Designing a Minibinder for Archaeal Ribosomal Protein eL14

The target is eL14, a protein of the large ribosomal subunit in Archaea. The binder is an 87-residue minibinder.

Target sequence: MVMEVGRVCIKIAGHEAGRRCVIVEQLDNNFVVVSGVGVKRRRCNIAHLEPTDKKIDIQRGASDEEVRRALEAAGLS

Starting binder: GPPLLSVSRREVEELIRFVREELRGKRSAEGFAEELREALLELVESPSEEPIPYAEDIVDDEPNPRVLRRGRRLVRRIAREYRRALQ

Here is the predicted structure of the unmutated complex.
């Protein structure tokens, strides 16, 4: 799966492990910014994400509210 | 009132200087340094338990072993002192 804006992922490490999030920005080969319902918006190492086959339609840099609404609309919150 | 933690703003800034020097030239270094600085200053200046796991996660994402070791040392000290202060 491509680690791209809109890619729905599951965190696999840290205190938010098991929670769903979405990539909102690509930073470099190792880091993205994620946000999700129950997942605080921050820079995240891609090694700590498991991508799913689902992608939601959001702009780069989408706000936490936009992400929440898109996840809810897709039934993924 | 008296500070809840012994860790000071100066100690946070010293860690952030080290991080910036150690990661000089890396694309995400400044963003990482600023994110870590904000999380740690929040803990030191407005202590609460909720942000501690986020600070730990920020540090744990860094692959550079020197940054990882020093960041963990400070965050773990903050966590211990905060929990001790609540008892």
């Amino acid at each position: 799966m491509v680690m791209e804006v809109g890619r729905v992922c599951i965190k696999i490490a840290g205190h938010e492990a098991g929670r769903r999030c979405v990539i909102v920005e690509q930073l470099d080969n190792n880091f993205v910014v994620v946000s999700g319902v129950g997942v605080k918006r921050r820079r995240c190492n891609i090694a700590h994400l498991e991508p799913t086959d689902k992608k939601i339609d959001i702009q780069r840099g989408a706000s936490d509210e936009e992400v929440r609404r898109a996840l809810e609309a897709a039934g993924l919150s | 009132g008296p500070p809840l933690l012994s860790v000071s703003r100066r100690e946070v800034e010293e860690l952030i200087r080290f991080v910036r020097e150690e990661l000089r030239g890396k694309r995400s270094a400044e963003g990482f340094a600023e994110e870590l600085r904000e999380a740690l200053l929040e803990l030191v200046e407005s202590p609460s338990e909720e942000p501690i796991p986020y600070a730990e996660d920020i540090v744990d994402d860094e692959p550079n072993p020197r940054v990882l070791r020093r960041g963990r040392r400070l965050v773990r000290r903050i966590a211990r002192e905060y929990r001790r202060a609540l008892q």

The target's site combines strand residues, including Leu27, Asp28, Phe31 and Arg42 through Asn45, with loop residues such as His15, Asn30, Lys40 and His48. All structures and binding effects here are computed rather than measured, so they may be mistaken. Each trial makes one replacement in the template, the best binder so far.

1. Q: What's the predicted binding outcome of Asp61→Asn? A: A large reduction. In the binder's third helix, Asp61 forms a salt bridge with target Arg42 and hydrogen bonds with target Asn45 and His48. Asparagine is similar in shape but uncharged, and the variant cannot be placed reliably on the target. The charge probably matters.

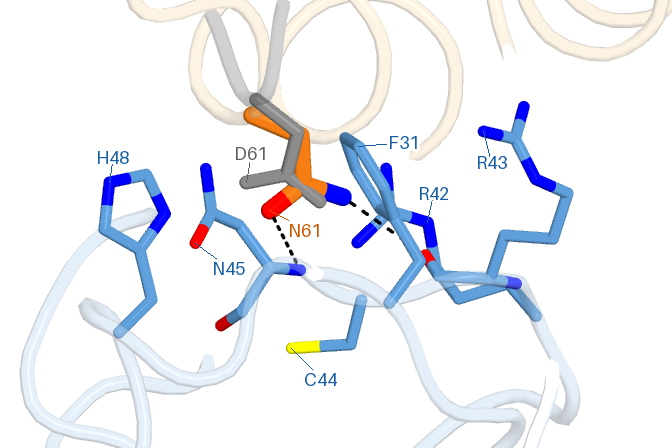
Asp61→Asn near target Arg42, Asn45 and His48, with the old side chain gray, the new one orange and target residues blue. Each close-up shows one of several predicted models, with close polar atoms joined by dashes; the text counts only contacts that most of the models share.

2. Q: Is the Glu35→Tyr variant predicted to strengthen or weaken binding? A: To weaken it greatly. Glu35, in the binder's second helix, rests against target Arg42. With tyrosine, no dependable complex emerges. A bulky, neutral ring may be a poor substitute for an acid beside arginines.

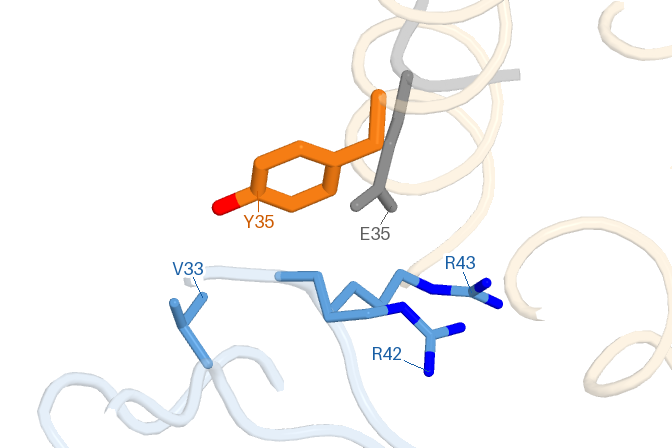
Glu35→Tyr with target Val33, Arg42 and Arg43.

3. Q: Would Asp60→Thr be a gain or a loss for predicted binding? A: A loss. Asp60, in the binder's third helix, only grazes target His48, yet threonine leaves the binding geometry uncertain. So faint a contact explains little, though threonine's branching next to the backbone may unsettle the helix.

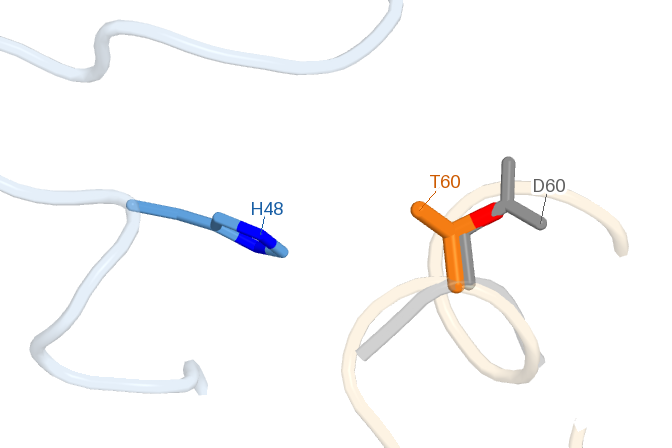
Asp60→Thr with target His48.

4. Q: Does Lys26→Tyr compromise predicted binding? A: No, it stays about the same. Neither side chain at this binder loop position makes lasting contact with the target, which likely explains the tolerance. The template keeps lysine.

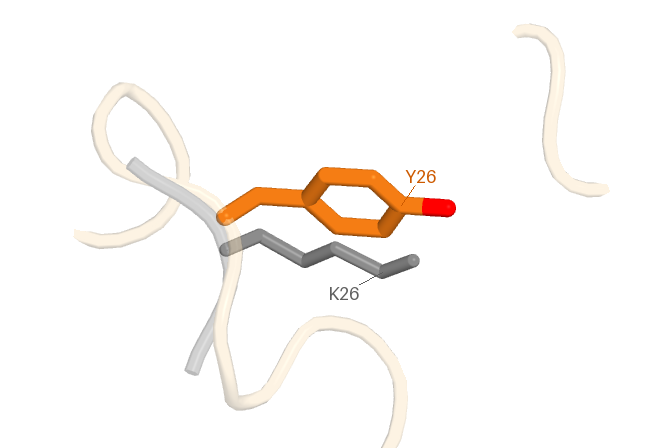
Pro53→Leu is not involved here; the view is of Lys26→Tyr, with no target residue close enough to draw.

5. Q: Any predicted binding penalty from Pro53→Leu? A: None; it's a bonus. Both residues lie against target His15 from the binder's third helix. Leucine may cover the histidine ring better while also suiting a helical backbone. Leu53 joins the template.

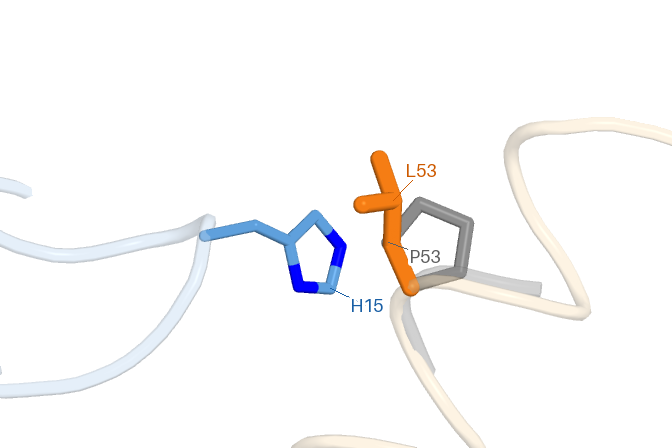
Pro53→Leu with target His15.

6. Q: What does Tyr54→Val do to modelled binding? A: It reduces it. From the binder's third helix, Tyr54 touches target His15, Glu16 and Lys40 and hydrogen-bonds to Glu16. Valine, short and lacking a hydroxyl, merely brushes His15 and Lys40. A new salt bridge between binder Glu62 and target Arg43 evidently fails to compensate.

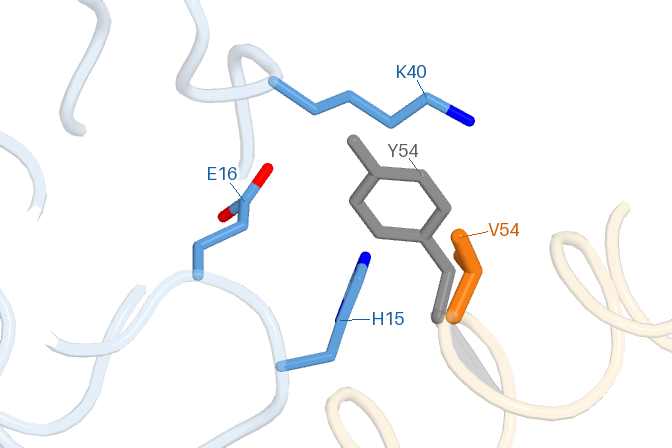
Tyr54→Val with target His15, Glu16 and Lys40.

7. Q: Is Pro63→Ser expected to strengthen or weaken binding? A: To weaken it. Either residue in this binder loop only skims target Phe31 and Asn45, and the variant even adds contacts with target Leu27 and Arg42 elsewhere. The contacts do not explain the decline; proline may help by stiffening the loop.

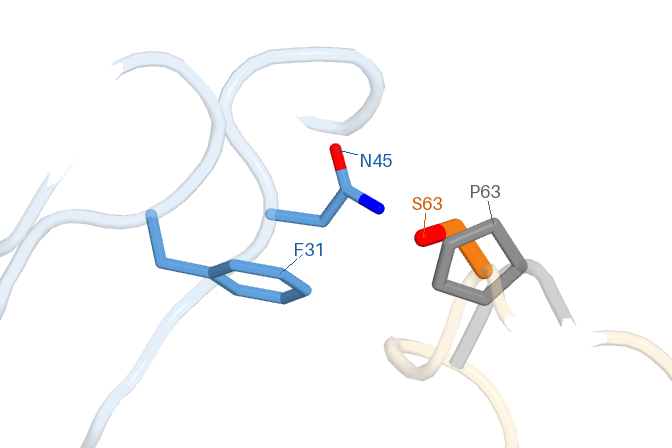
Pro63→Ser with target Phe31 and Asn45.

8. Q: Would Leu53→Arg be a gain or a loss for computed binding? A: A loss. Arginine still meets target His15, and contacts with target Leu27, Arg42 and Arg43 appear elsewhere. A flexible, positively charged side chain may nonetheless be a poorer partner for the histidine than nonpolar leucine.

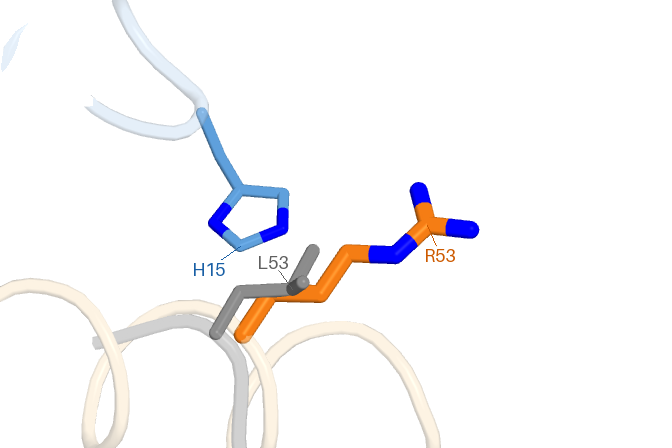
Leu53→Arg with target His15.

9. Q: Does Leu53→Ile compromise predicted binding? A: Yes, severely. Leucine sits against target His15, whereas its isomer yields no trustworthy arrangement of the two proteins. Isoleucine branches closer to the backbone, which may suit the helix or the contact less well.

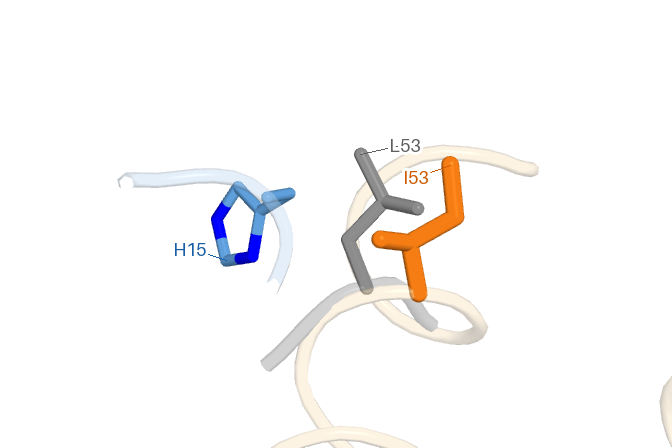
Leu53→Ile with target His15.

10. Q: Any modelled binding penalty from Phe32→His? A: None; binding is predicted to improve. Phe32, in the binder's second helix, leans on target Arg43. Histidine keeps that contact and adds a hydrogen bond, plausibly because its ring offers a nitrogen acceptor. Binder Asp61 and Pro63 also settle against target Phe31, and a close approach of like charges, binder Asp57 and target Glu16, disappears. His32 enters the template.

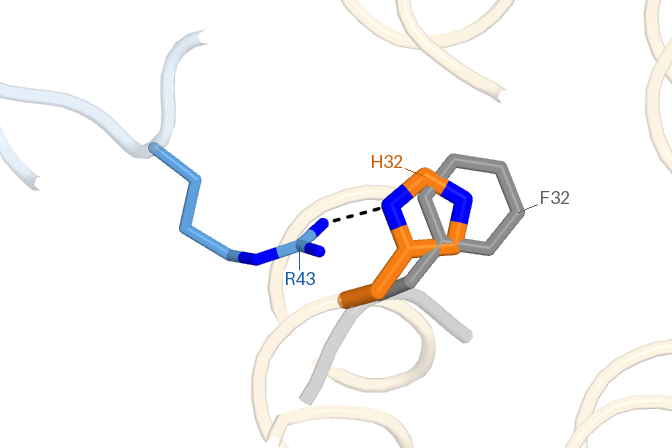
Phe32→His with target Arg43.

11. Q: What's the predicted binding outcome of Ile58→Gln? A: No meaningful shift. Both residues make only glancing contact with target Arg42 from the binder's third helix, so a polar side chain seems acceptable here. The template retains isoleucine.

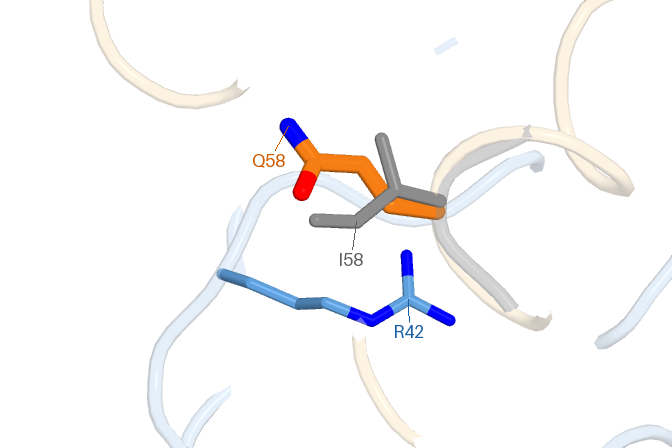
Ile58→Gln with target Arg42.

12. Q: Is the Asp61→Ser variant predicted to strengthen or weaken binding? A: To weaken it sharply. Serine preserves only the hydrogen bond from its own backbone to target Asn45. The salt bridge to target Arg42, the side-chain hydrogen bonds to Asn45 and His48, and the packing on Phe31 and Asn45 all go. Binder Glu35 pairs with Arg42 instead, apparently an inadequate substitute.

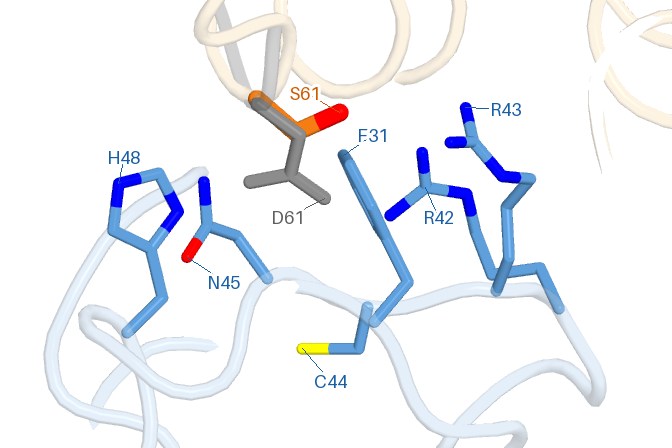
Asp61→Ser with target Phe31, Arg42, Asn45 and His48.

13. Q: With His32 in the template, would Leu53→Ile be a gain or a loss for predicted binding? A: A loss. This time isoleucine does lie against target His15, as leucine does. The shared contact cannot explain the gap, but a second setback suggests that side-chain shape matters beyond being nonpolar.

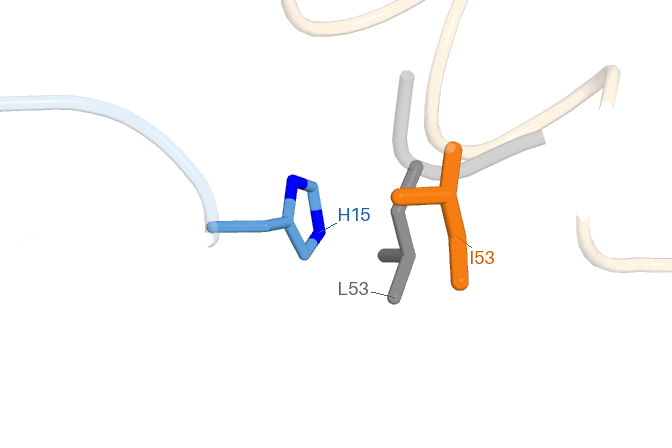
Leu53→Ile with target His15.

14. Q: Does Glu35→Asp compromise predicted binding? A: It doesn't; it strengthens it greatly. In this template, binder Glu35 scarcely reaches target Arg42 and Arg43. Aspartate nestles against Arg42, hydrogen-bonds to the Arg43 backbone and forms a salt bridge with its side chain. The shorter acid seems to put its charge at the right distance. Binder Arg27 and Ser28 also gain packing on target Leu27 and Phe31, respectively, although Arg27 nears the like-charged target Arg60. Asp35 is carried forward.

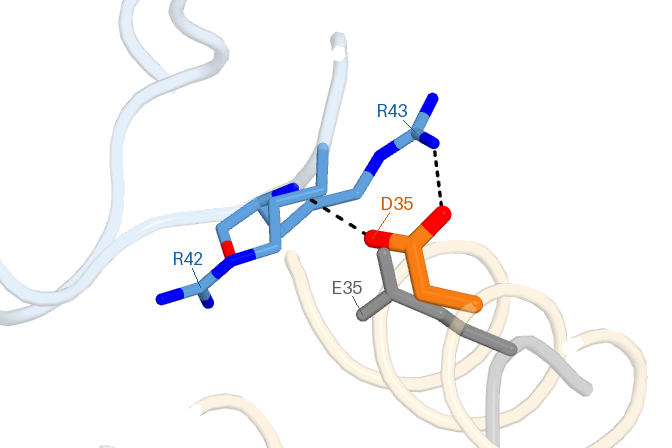
Glu35→Asp with target Arg42 and Arg43.

15. Q: Any predicted binding penalty from Pro63→Lys? A: Yes, a heavy one. Proline now rests on target Asn30 and Phe31. Lysine hydrogen-bonds to Asn30 but leaves Phe31, while binder Arg27 loses its hold on target Leu27 and binder Ser28 loses a backbone hydrogen bond to target Asp28. As with serine, a looser loop may be responsible.

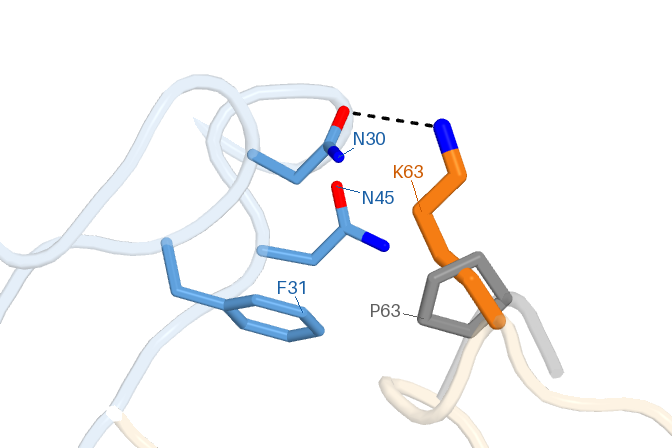
Pro63→Lys with target Asn30, Phe31 and Asn45.

16. Q: How does modelled binding respond to Ile58→Val? A: With a large reduction. Binder Ile58 now packs against target Arg42, but so does valine, and binder Asp57 gains packing on target His15. The contacts leave the drop unexplained. Since glutamine was tolerated in an earlier template, length may matter more than nonpolar character.

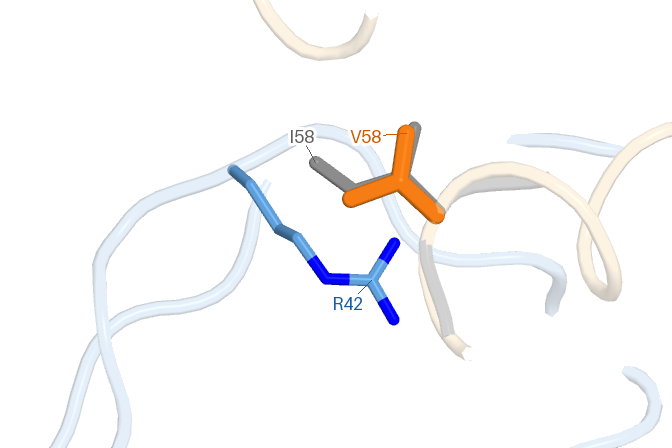
Ile58→Val with target Arg42.

17. Q: Is Glu62→Trp expected to strengthen or weaken binding? A: To weaken it considerably. In the binder loop, Glu62 just grazes target Phe31, and tryptophan makes fuller contact. However, binder Arg27 shifts to target Asp28 and away from target Arg60, giving up its hydrogen bond and packing with target Leu27. The large ring may displace this edge of the interface, and losing an acid near a basic surface may add to the cost.

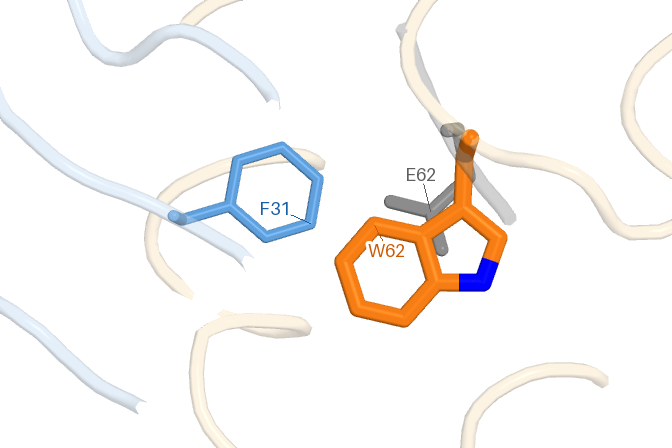
Glu62→Trp with target Phe31.

18. Q: Would Asp61→Ala be a gain or a loss for predicted binding? A: A large loss. Like serine, alanine keeps only its backbone hydrogen bond to target Asn45. Binder Asp35 also loses its bond to the target Arg43 backbone, though binder Asp57 gains packing on target His15. With asparagine and serine faring badly too, the carboxylate appears central.

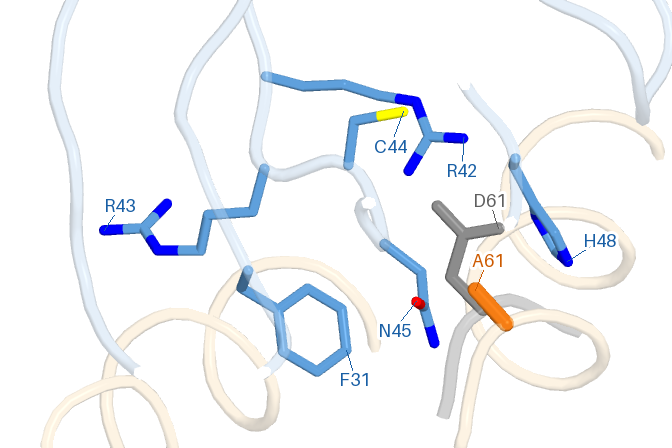
Asp61→Ala with target Phe31, Arg42, Asn45 and His48.

The best design is the template from trial 14, carrying Phe32→His + Glu35→Asp + Pro53→Leu. It is predicted to bind far better than the starting binder, and its interface is modelled with confidence.

Final binder: GPPLLSVSRREVEELIRFVREELRGKRSAEGHAEDLREALLELVESPSEEPILYAEDIVDDEPNPRVLRRGRRLVRRIAREYRRALQ

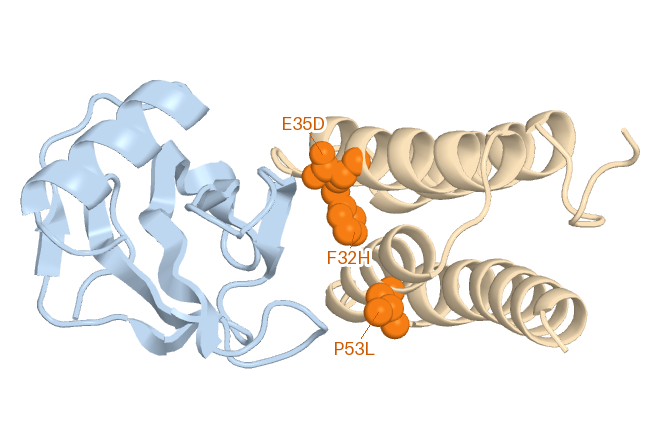
The final complex, with the target pale blue, the binder pale orange and side chains that differ from the start shown as orange spheres.

The predictions favor two short acids facing the target's arginines. Binder Asp61 links target Arg42, Asn45 and His48, while binder Asp35 engages both the backbone and side chain of target Arg43. Histidine is preferred to phenylalanine at binder position 32, although in the final model it rests on target Phe31 and no longer shows the hydrogen bond to Arg43.

Around target His15, the predictions favor leucine at binder position 53 and a large side chain such as tyrosine at 54, with binder Asp57 supplying hydrogen bonds. Binder position 58 seems to need more length than valine offers beside target Arg42. Binder Pro63 suits target Asn30 and Phe31, and binder Arg27 and Ser28 appear worth keeping against target Leu27 and Asp28.

On the binder, the predictions argue against neutral residues at 61, tyrosine at 35, tryptophan at 62, arginine or isoleucine at 53, threonine at 60, and serine or lysine at 63. They also discourage adding a local contact at the expense of established ones elsewhere.